Side-chain swaps in a minibinder against a nucleotidyl transferase domain protein

The site on this target, a polymerase nucleotidyl transferase domain-containing protein, posed a mixed chemical problem. A binder had to cover a greasy helix face, accommodate the arginines along it, and meet the backbone of a neighbouring strand. The structures and binding effects described here, however plausible, were computed and never measured.

Target sequence: MPTDTLLDRFLTGLAPLAPVAVWAHGSLAGGDYREGRSDLDLIAVLDHPITARTVWRVALLHARLRAEPLADRLHCTYLTPDTAAGAERRHLTWAHERLFARPVTPVTRSELHTFGRVLHGAPPADVLPPVPDGELAAFVVRDQRDFWRPAVDRAALWERDVWVDLGLLTFARATVTLREGRLISKREALEALPGLGAPVEVVEDVRSRRYGDPAPPAEGWTARRARLTRDYLGAAIDALVARDG

Starting minibinder, 64 residues: MKEDYKPIFIAEVPSEGWKFVIGVNKNGNLVASVKSSGEKISEESFVSLNQKLDEWEKRAKEAQ

Predicted structure:
Amino acid sequence: MPTDTLLDRFLTGLAPLAPVAVWAHGSLAGGDYREGRSDLDLIAVLDHPITARTVWRVALLHARLRAEPLADRLHCTYLTPDTAAGAERRHLTWAHERLFARPVTPVTRSELHTFGRVLHGAPPADVLPPVPDGELAAFVVRDQRDFWRPAVDRAALWERDVWVDLGLLTFARATVTLREGRLISKREALEALPGLGAPVEVVEDVRSRRYGDPAPPAEGWTARRARLTRDYLGAAIDALVARDG
Amino acid sequence: MKEDYKPIFIAEVPSEGWKFVIGVNKNGNLVASVKSSGEKISEESFVSLNQKLDEWEKRAKEAQ
Repeated sequence: MPTDTLLDRFLTGLAPLAPVAVWAHGSLAGGDYREGRSDLDLIAVLDHPITARTVWRVALLHARLRAEPLADRLHCTYLTPDTAAGAERRHLTWAHERLFARPVTPVTRSELHTFGRVLHGAPPADVLPPVPDGELAAFVVRDQRDFWRPAVDRAALWERDVWVDLGLLTFARATVTLREGRLISKREALEALPGLGAPVEVVEDVRSRRYGDPAPPAEGWTARRARLTRDYLGAAIDALVARDG
Repeated sequence: MKEDYKPIFIAEVPSEGWKFVIGVNKNGNLVASVKSSGEKISEESFVSLNQKLDEWEKRAKEAQ
């Protein structure tokens, strides 16, 4: 299986860096993983500082993996135990053919504690402190208010499939997290969207990209989908922030 | 969206179309960009790039 082969080669290539642990989160760990469509969301814990040598060795590892199927979907964030708990700490992250720095969000930390899959070494509970009460909900509201709501005003983004998909799925997941305290799959998010008032034809468009065999869009569809999605999300995010902010 | 950074080291394998750039972003974090023609990196080039890393680190330590 291409997924298993990639993970095996990644773990083999990472071994010289002596990771304390390697975990999966996201759909690979929590369910509804779609080979060829889902990202592989990984965390590696290194028991040494992140130096220029570390960055170079990690860059070479990922460059070497590039020939493997699905490698373009491999995301890995590299933590150290002494910095793993810092909510504002930025961590070396491989994605999109580069290494950059980003925080490990309360969503990711909650996923790891709830259903994190151990690929190597110590489990998440041995390395990561619990997510404080209320931190997940507060983050989810901030993410909708400060990232997604302004994004709605940038009309050109919403002509892109990936923005429509992520925007709708993230909103549904945010809503369920705030109402029920649960981390739901993308499948569950899609099933929730009609009940949340999302335009049915846009929801079916997203479903076809994840589970179906999407055809090239009809003329005018991309522009109409963007309008429908932006109108829905603008109002829906405003309501979410008003109620839960 | 790509984050701006200042390059601190560049290593290339022009015959195989590989370019590695290590840099520092505005927050002081180490980052890297990896460009390639899409070809698999050869074992010889992989070993050579690791040796270049060793040499770069040695020179950096001597400059301190």

The binder laid its strands across target Val55, Trp56, Ala59 and Leu60, while its helix reached target Arg53 and Arg64. Each round altered the working design, meaning the best one so far, and was compared with it.

Round 1 combined Asn50→Leu + Leu53→Tyr in the binder's helix. Asn50 had grazed target Arg57 and Leu60, and Leu53 had rested against target Arg53 and Trp56. The predicted verdict was a large loss. No reliable bound arrangement emerged, and neither swap could be blamed separately.

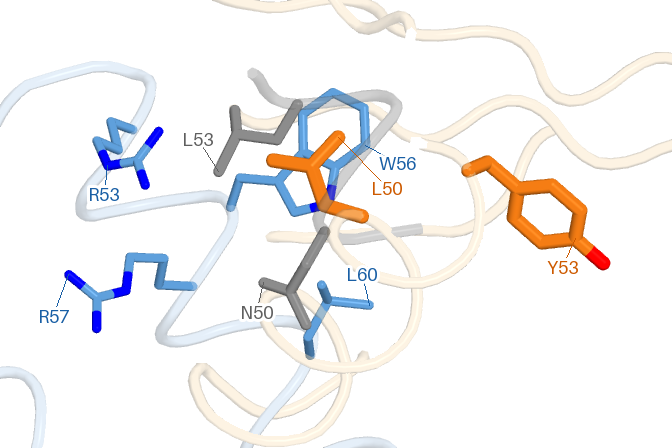
Asn50→Leu + Leu53→Tyr overlaid on the earlier pose, with old side chains gray, new ones orange, and target Arg53, Trp56, Arg57 and Leu60 blue. Dashes in these pictures mark polar contacts in a single prediction; the description keeps to bonds found in a majority of the models.

Round 2 made Lys52→Tyr, at a helix position without lasting target contact. Taken alone, this variant was predicted to bind far less tightly than the working design. Its placement became uncertain, which the contacts did not explain.

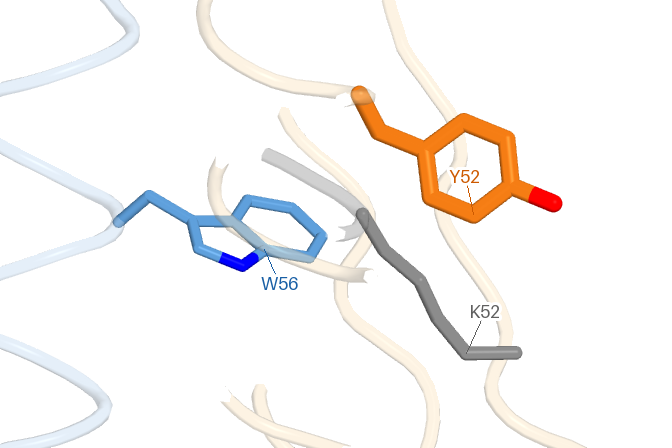
Lys52→Tyr, shown with target Trp56.

Round 3 tried Glu43→Leu, replacing a helix residue that formed a salt bridge with target Arg64. The prediction was a much worse binder, with no dependable pose. Leucine could not pair with the arginine's charge, which may have contributed.

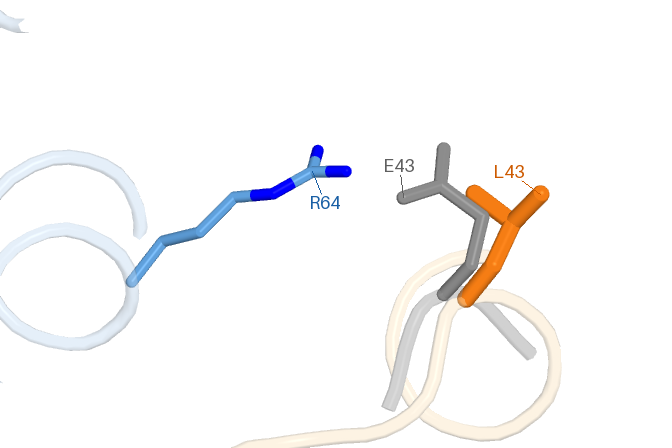
Glu43→Leu overlaid on the earlier pose, beside target Arg64.

Round 4 made Ile41→Leu in a binder loop, where isoleucine had leaned on target Arg64. The computed verdict was a gain, and the swap was kept. Leu41 only brushed target Leu60, so its contacts offered little explanation. Moving the side chain's branch away from the backbone may have eased the loop.

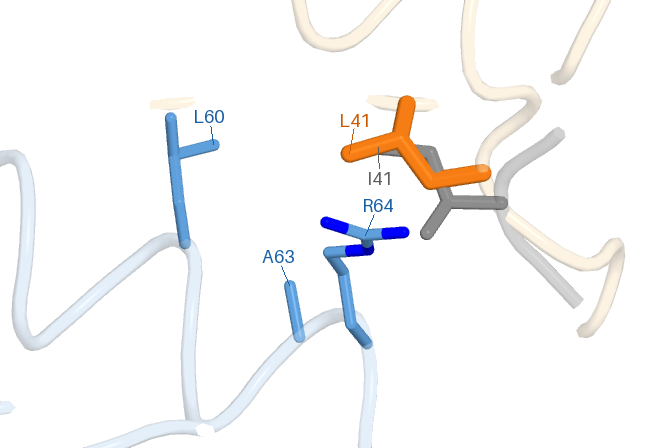
Ile41→Leu near target Leu60, Ala63 and Arg64.

Round 5 paired Val31→Tyr + Glu57→Trp. Val31, in the binder's third strand, had touched target Phe100, while Glu57 in the helix had lain against target Arg53 and paired with its charge. This variant was expected to bind far more weakly than the working design. It could not be placed reliably, perhaps because one or both rings were too bulky.

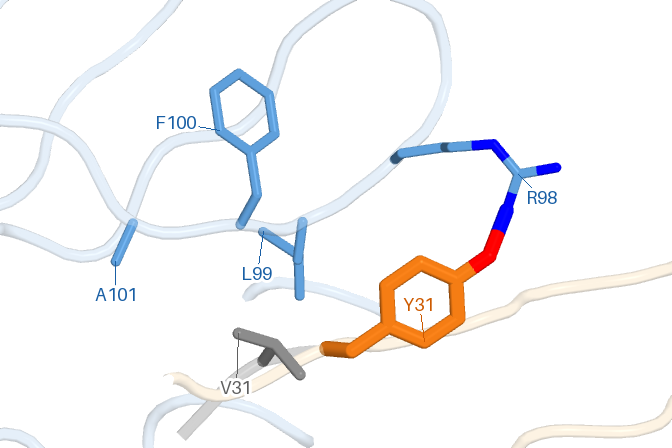
Val31→Tyr beside target Arg98, Leu99, Phe100 and Ala101.

Round 6 tried Ala32→Ile in the third strand. Alanine had nestled against target Leu99, and their backbones had shared a hydrogen bond. The modelled result was a much poorer binder without a settled pose. Backbone pairing holds strands close, so a branched side chain probably lacked room.

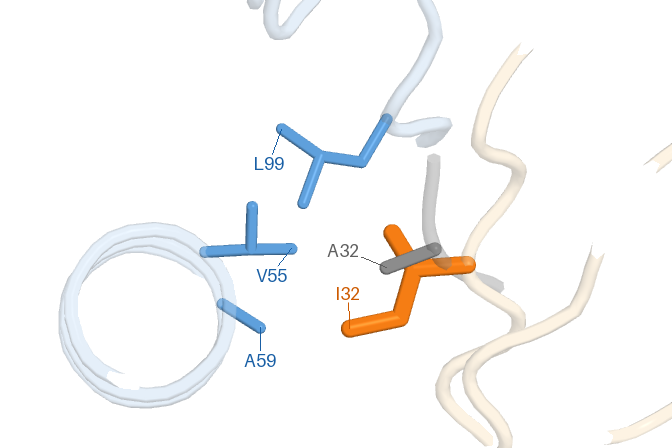
Ala32→Ile among target Val55, Ala59 and Leu99.

Round 7 made Phe20→Tyr in the second strand, where the ring had covered target Trp56, Leu60 and Ala63. The verdict was a heavy predicted loss, and no convincing complex formed. Tyrosine added only a hydroxyl, but burying that group against a nonpolar surface was probably costly.

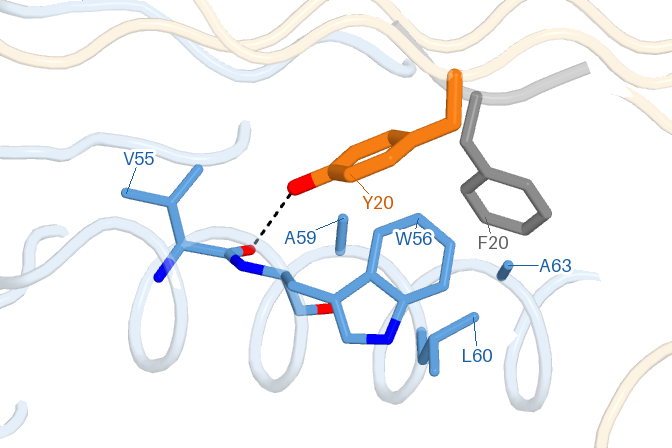
Phe20→Tyr facing target Val55, Trp56, Ala59, Leu60 and Ala63.

Round 8 introduced Leu49→Trp at a helix position that had touched target Trp56. On its own, the swap was predicted to weaken binding greatly. The binder's position was left unresolved, possibly because an indole could not fit the space that leucine had filled.

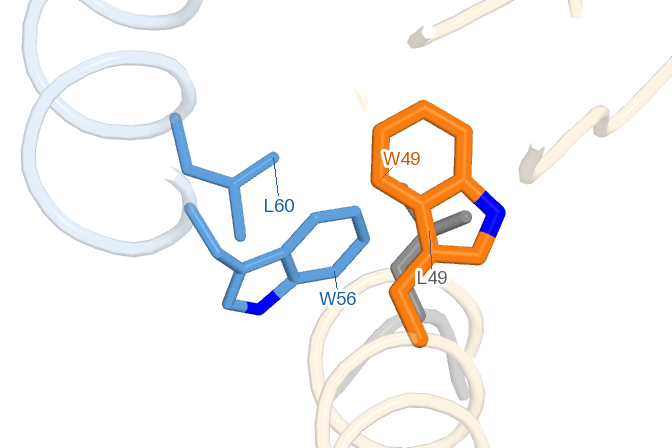
Leu49→Trp near target Trp56 and Leu60.

Round 9 combined Ala32→Leu + Lys40→Asn. Ala32 had packed and hydrogen-bonded with target Leu99, and the loop residue Lys40 had touched target Ala67. The computation indicated a much worse binder with no trustworthy pose. Crowding at position 32 would fit round 6, although the loop swap may also have mattered.

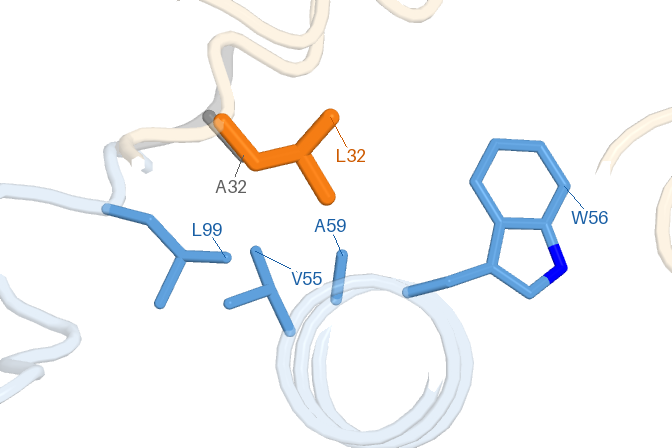
Ala32→Leu among target Val55, Trp56, Ala59 and Leu99.

Round 10 tried Val34→Glu + Leu53→Tyr. Val34, in the third strand, had contacted target Ala59 and Trp94, with a backbone hydrogen bond to target Arg66. Leu53 had met target Arg53 and Trp56. The computed verdict was a large loss, with no clear docking arrangement. Burying a carboxylate was a plausible cause, but so was the tyrosine shared with round 1.

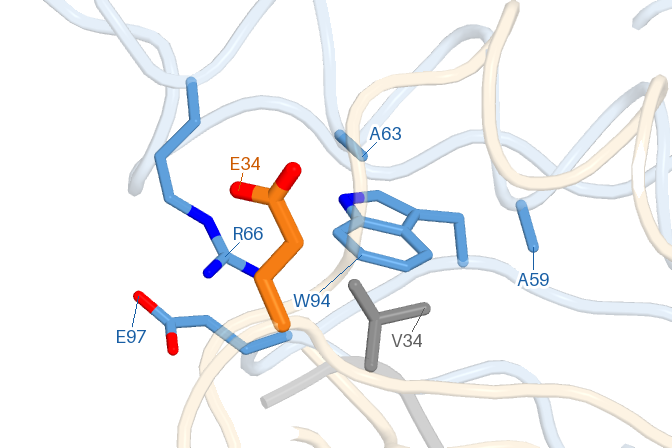
Val34→Glu overlaid on the earlier pose, with target Ala59, Ala63, Arg66, Trp94 and Glu97.

Round 11 made Asn29→Glu in the third strand, where asparagine had rested on target Ala101. Taken alone, this variant was predicted to bind more tightly than the working design, and it was carried forward. Glu29 kept that contact and also reached target Arg90, forming a salt bridge. Its extra length and negative charge likely accounted for the gain.

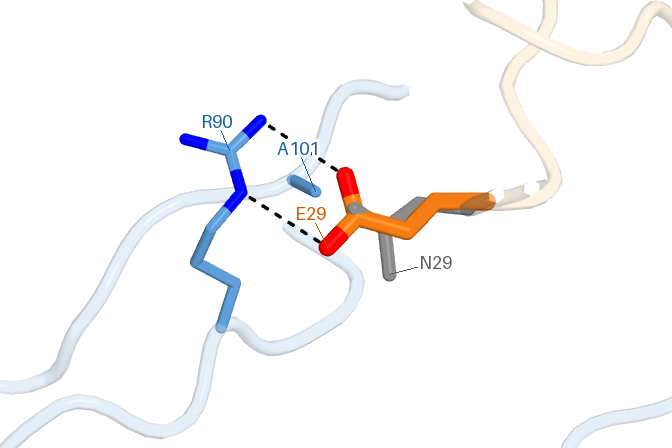
Asn29→Glu with target Arg90 and Ala101.

Round 12 tried Ser36→Leu in a loop that had met target Arg66 through the serine. The prediction was a far worse binder. Yet Leu36 touched target Ala63 and Arg66, and binder Glu3 gained a salt bridge with target Arg90. The contacts did not explain the loss, though leucine may have suited the loop's shape poorly.

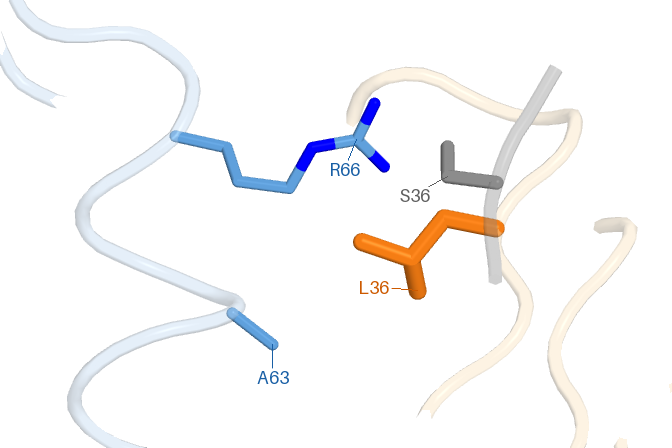
Ser36→Leu beside target Ala63 and Arg66.

Round 13 made Glu43→Tyr, again replacing the helix's charged partner for target Arg64. The modelled verdict was a large loss. Tyr43 found no stable contact, while binder Val34 left target Trp94 and gained a backbone hydrogen bond to target Arg66. Together with round 3, this suggested that a large, uncharged side chain was a poor match here.

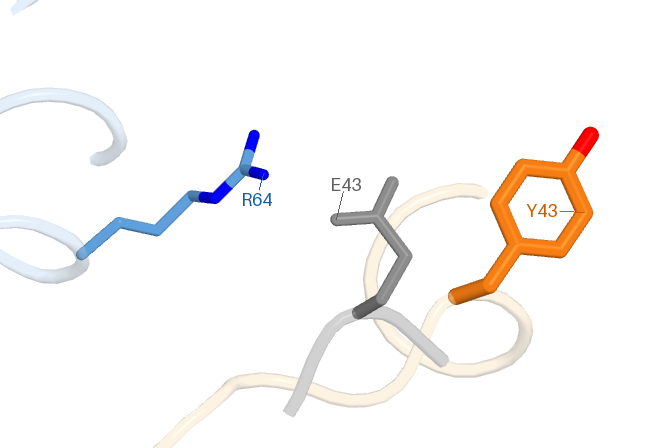
Glu43→Tyr with target Arg64.

Round 14 introduced Ile22→Trp in the second strand, where isoleucine had sat against target Val55 and Trp56. By itself, the swap was expected to loosen binding severely. No credible pose remained, probably because the larger ring held the binder's sheet away from the target helix.

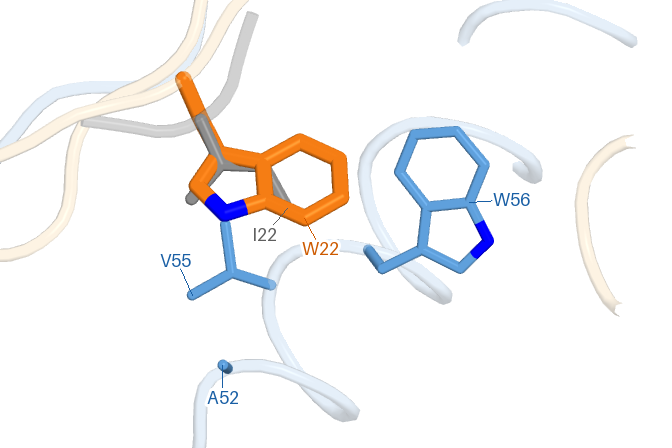
Ile22→Trp facing target Ala52, Val55 and Trp56.

Round 15 combined Ser36→Pro + Leu53→Phe. The loop serine had touched target Arg66, and the helix leucine target Arg53 and Trp56. The prediction was a much better binder, and both swaps were kept. Pro36 contacted target Arg66 and Glu97, while Phe53 retained leucine's partners and added target Ala52. Binder Ala11 stopped packing against target Trp56, as did binder Glu57 against target Arg53. Proline may have stiffened the loop in a useful shape, and the phenyl ring may have covered the helix more fully, but neither swap was tested alone.

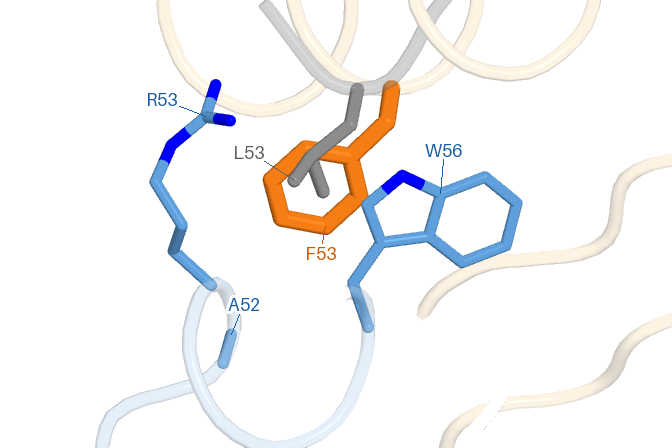
Leu53→Phe against target Ala52, Arg53 and Trp56.

Round 16 tried Asp54→Trp, at a helix position salt-bridged to target Arg53. The predicted verdict was neutral, and aspartate stayed. Trp54 made no persistent contact. The bridge seemed dispensable, perhaps because binder Glu57 could pair with the same arginine.

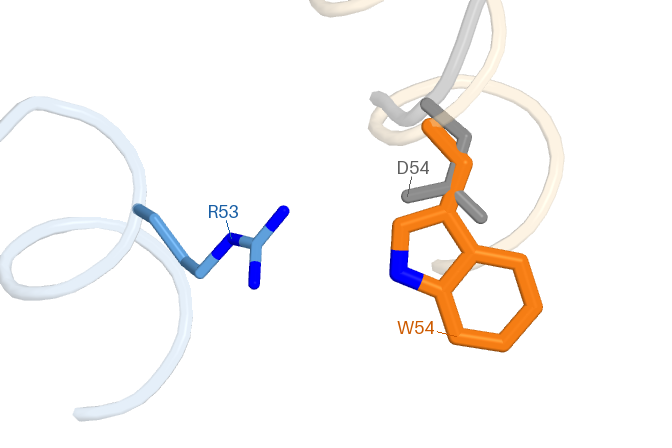
Asp54→Trp near target Arg53.

Round 17 paired Phe46→Gln + Glu57→His in the helix. Phe46 had covered target Leu60 and Arg64, and Glu57 had formed a salt bridge with target Arg53. The variant was computed to bind about as tightly as the working design and was not adopted. Gln46 retained only the Arg64 contact, His57 skimmed Arg53, and binder Glu43 lost its bridge to target Arg64. Losing that bridge was therefore unlikely to be the whole explanation for rounds 3 and 13.

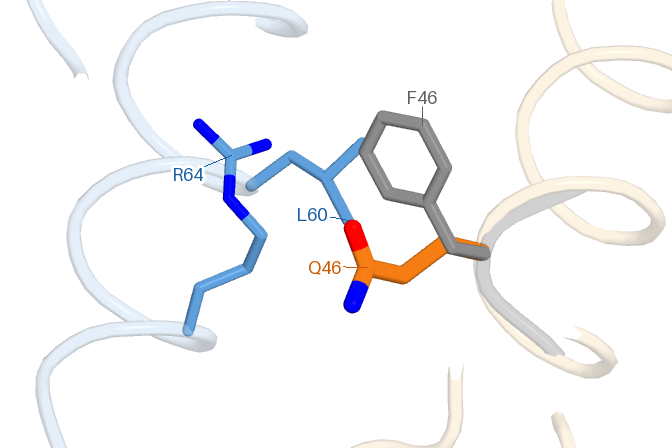
Phe46→Gln beside target Leu60 and Arg64.

Round 18 made Phe53→Lys + Glu57→Leu in the helix. The ring had lain across target Ala52, Arg53 and Trp56, and the glutamate had paired with that arginine. The prediction was a much worse binder that could not be placed with confidence. Adding a positive charge beside target Arg53 while removing a negative one probably caused repulsion, and the ring's packing was given up too.

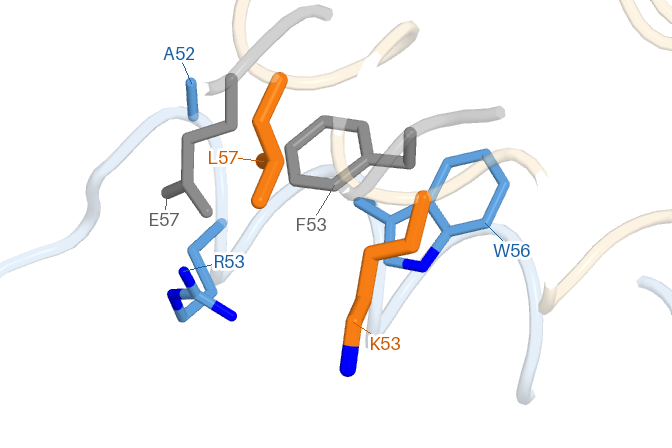
Phe53→Lys + Glu57→Leu with target Ala52, Arg53 and Trp56.

The best design overall came from round 15. It carried Asn29→Glu + Ser36→Pro + Ile41→Leu + Leu53→Phe and was predicted to be a far better binder than the start.

Final sequence: MKEDYKPIFIAEVPSEGWKFVIGVNKNGELVASVKPSGEKLSEESFVSLNQKFDEWEKRAKEAQ

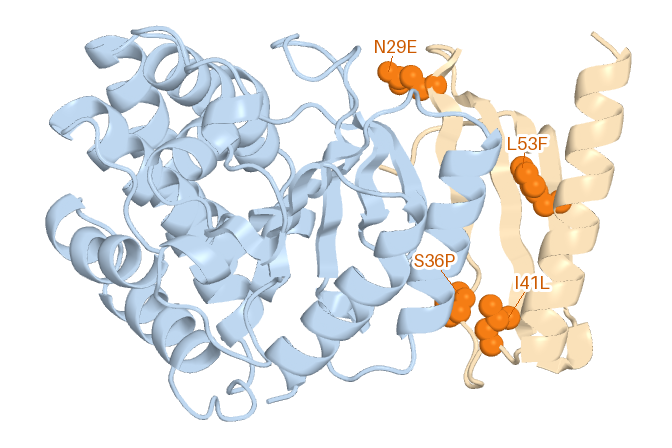
The whole final complex, with the target pale blue, the binder pale orange, and side chains that differ from the start as orange spheres.

The predictions favored a closely fitted, nonpolar core around target Trp56, built from binder Phe9, Phe20, Ile22, Leu49 and Phe53. Beside it, small Ala32 and nonpolar Val34 paired their backbones with target Leu99 and Glu97. The changes to avoid there were a hydroxyl at binder position 20, tryptophan at 22 or 49, and extra bulk at 32. Tyrosine and lysine at 53 appeared only in losing pairs.

At the edges, the predictions favored a binder with glutamate at 29 to meet target Arg90, leucine at 41, and proline at 36 in company with Phe53. They also favored keeping Glu43 over leucine or tyrosine, and avoiding leucine at 36 and tyrosine at 52. Position 54 tolerated tryptophan, and 46 and 57 jointly tolerated polar replacements. Overall, fit appeared to matter more than size, since no single swap to a larger hydrophobic residue improved predicted binding.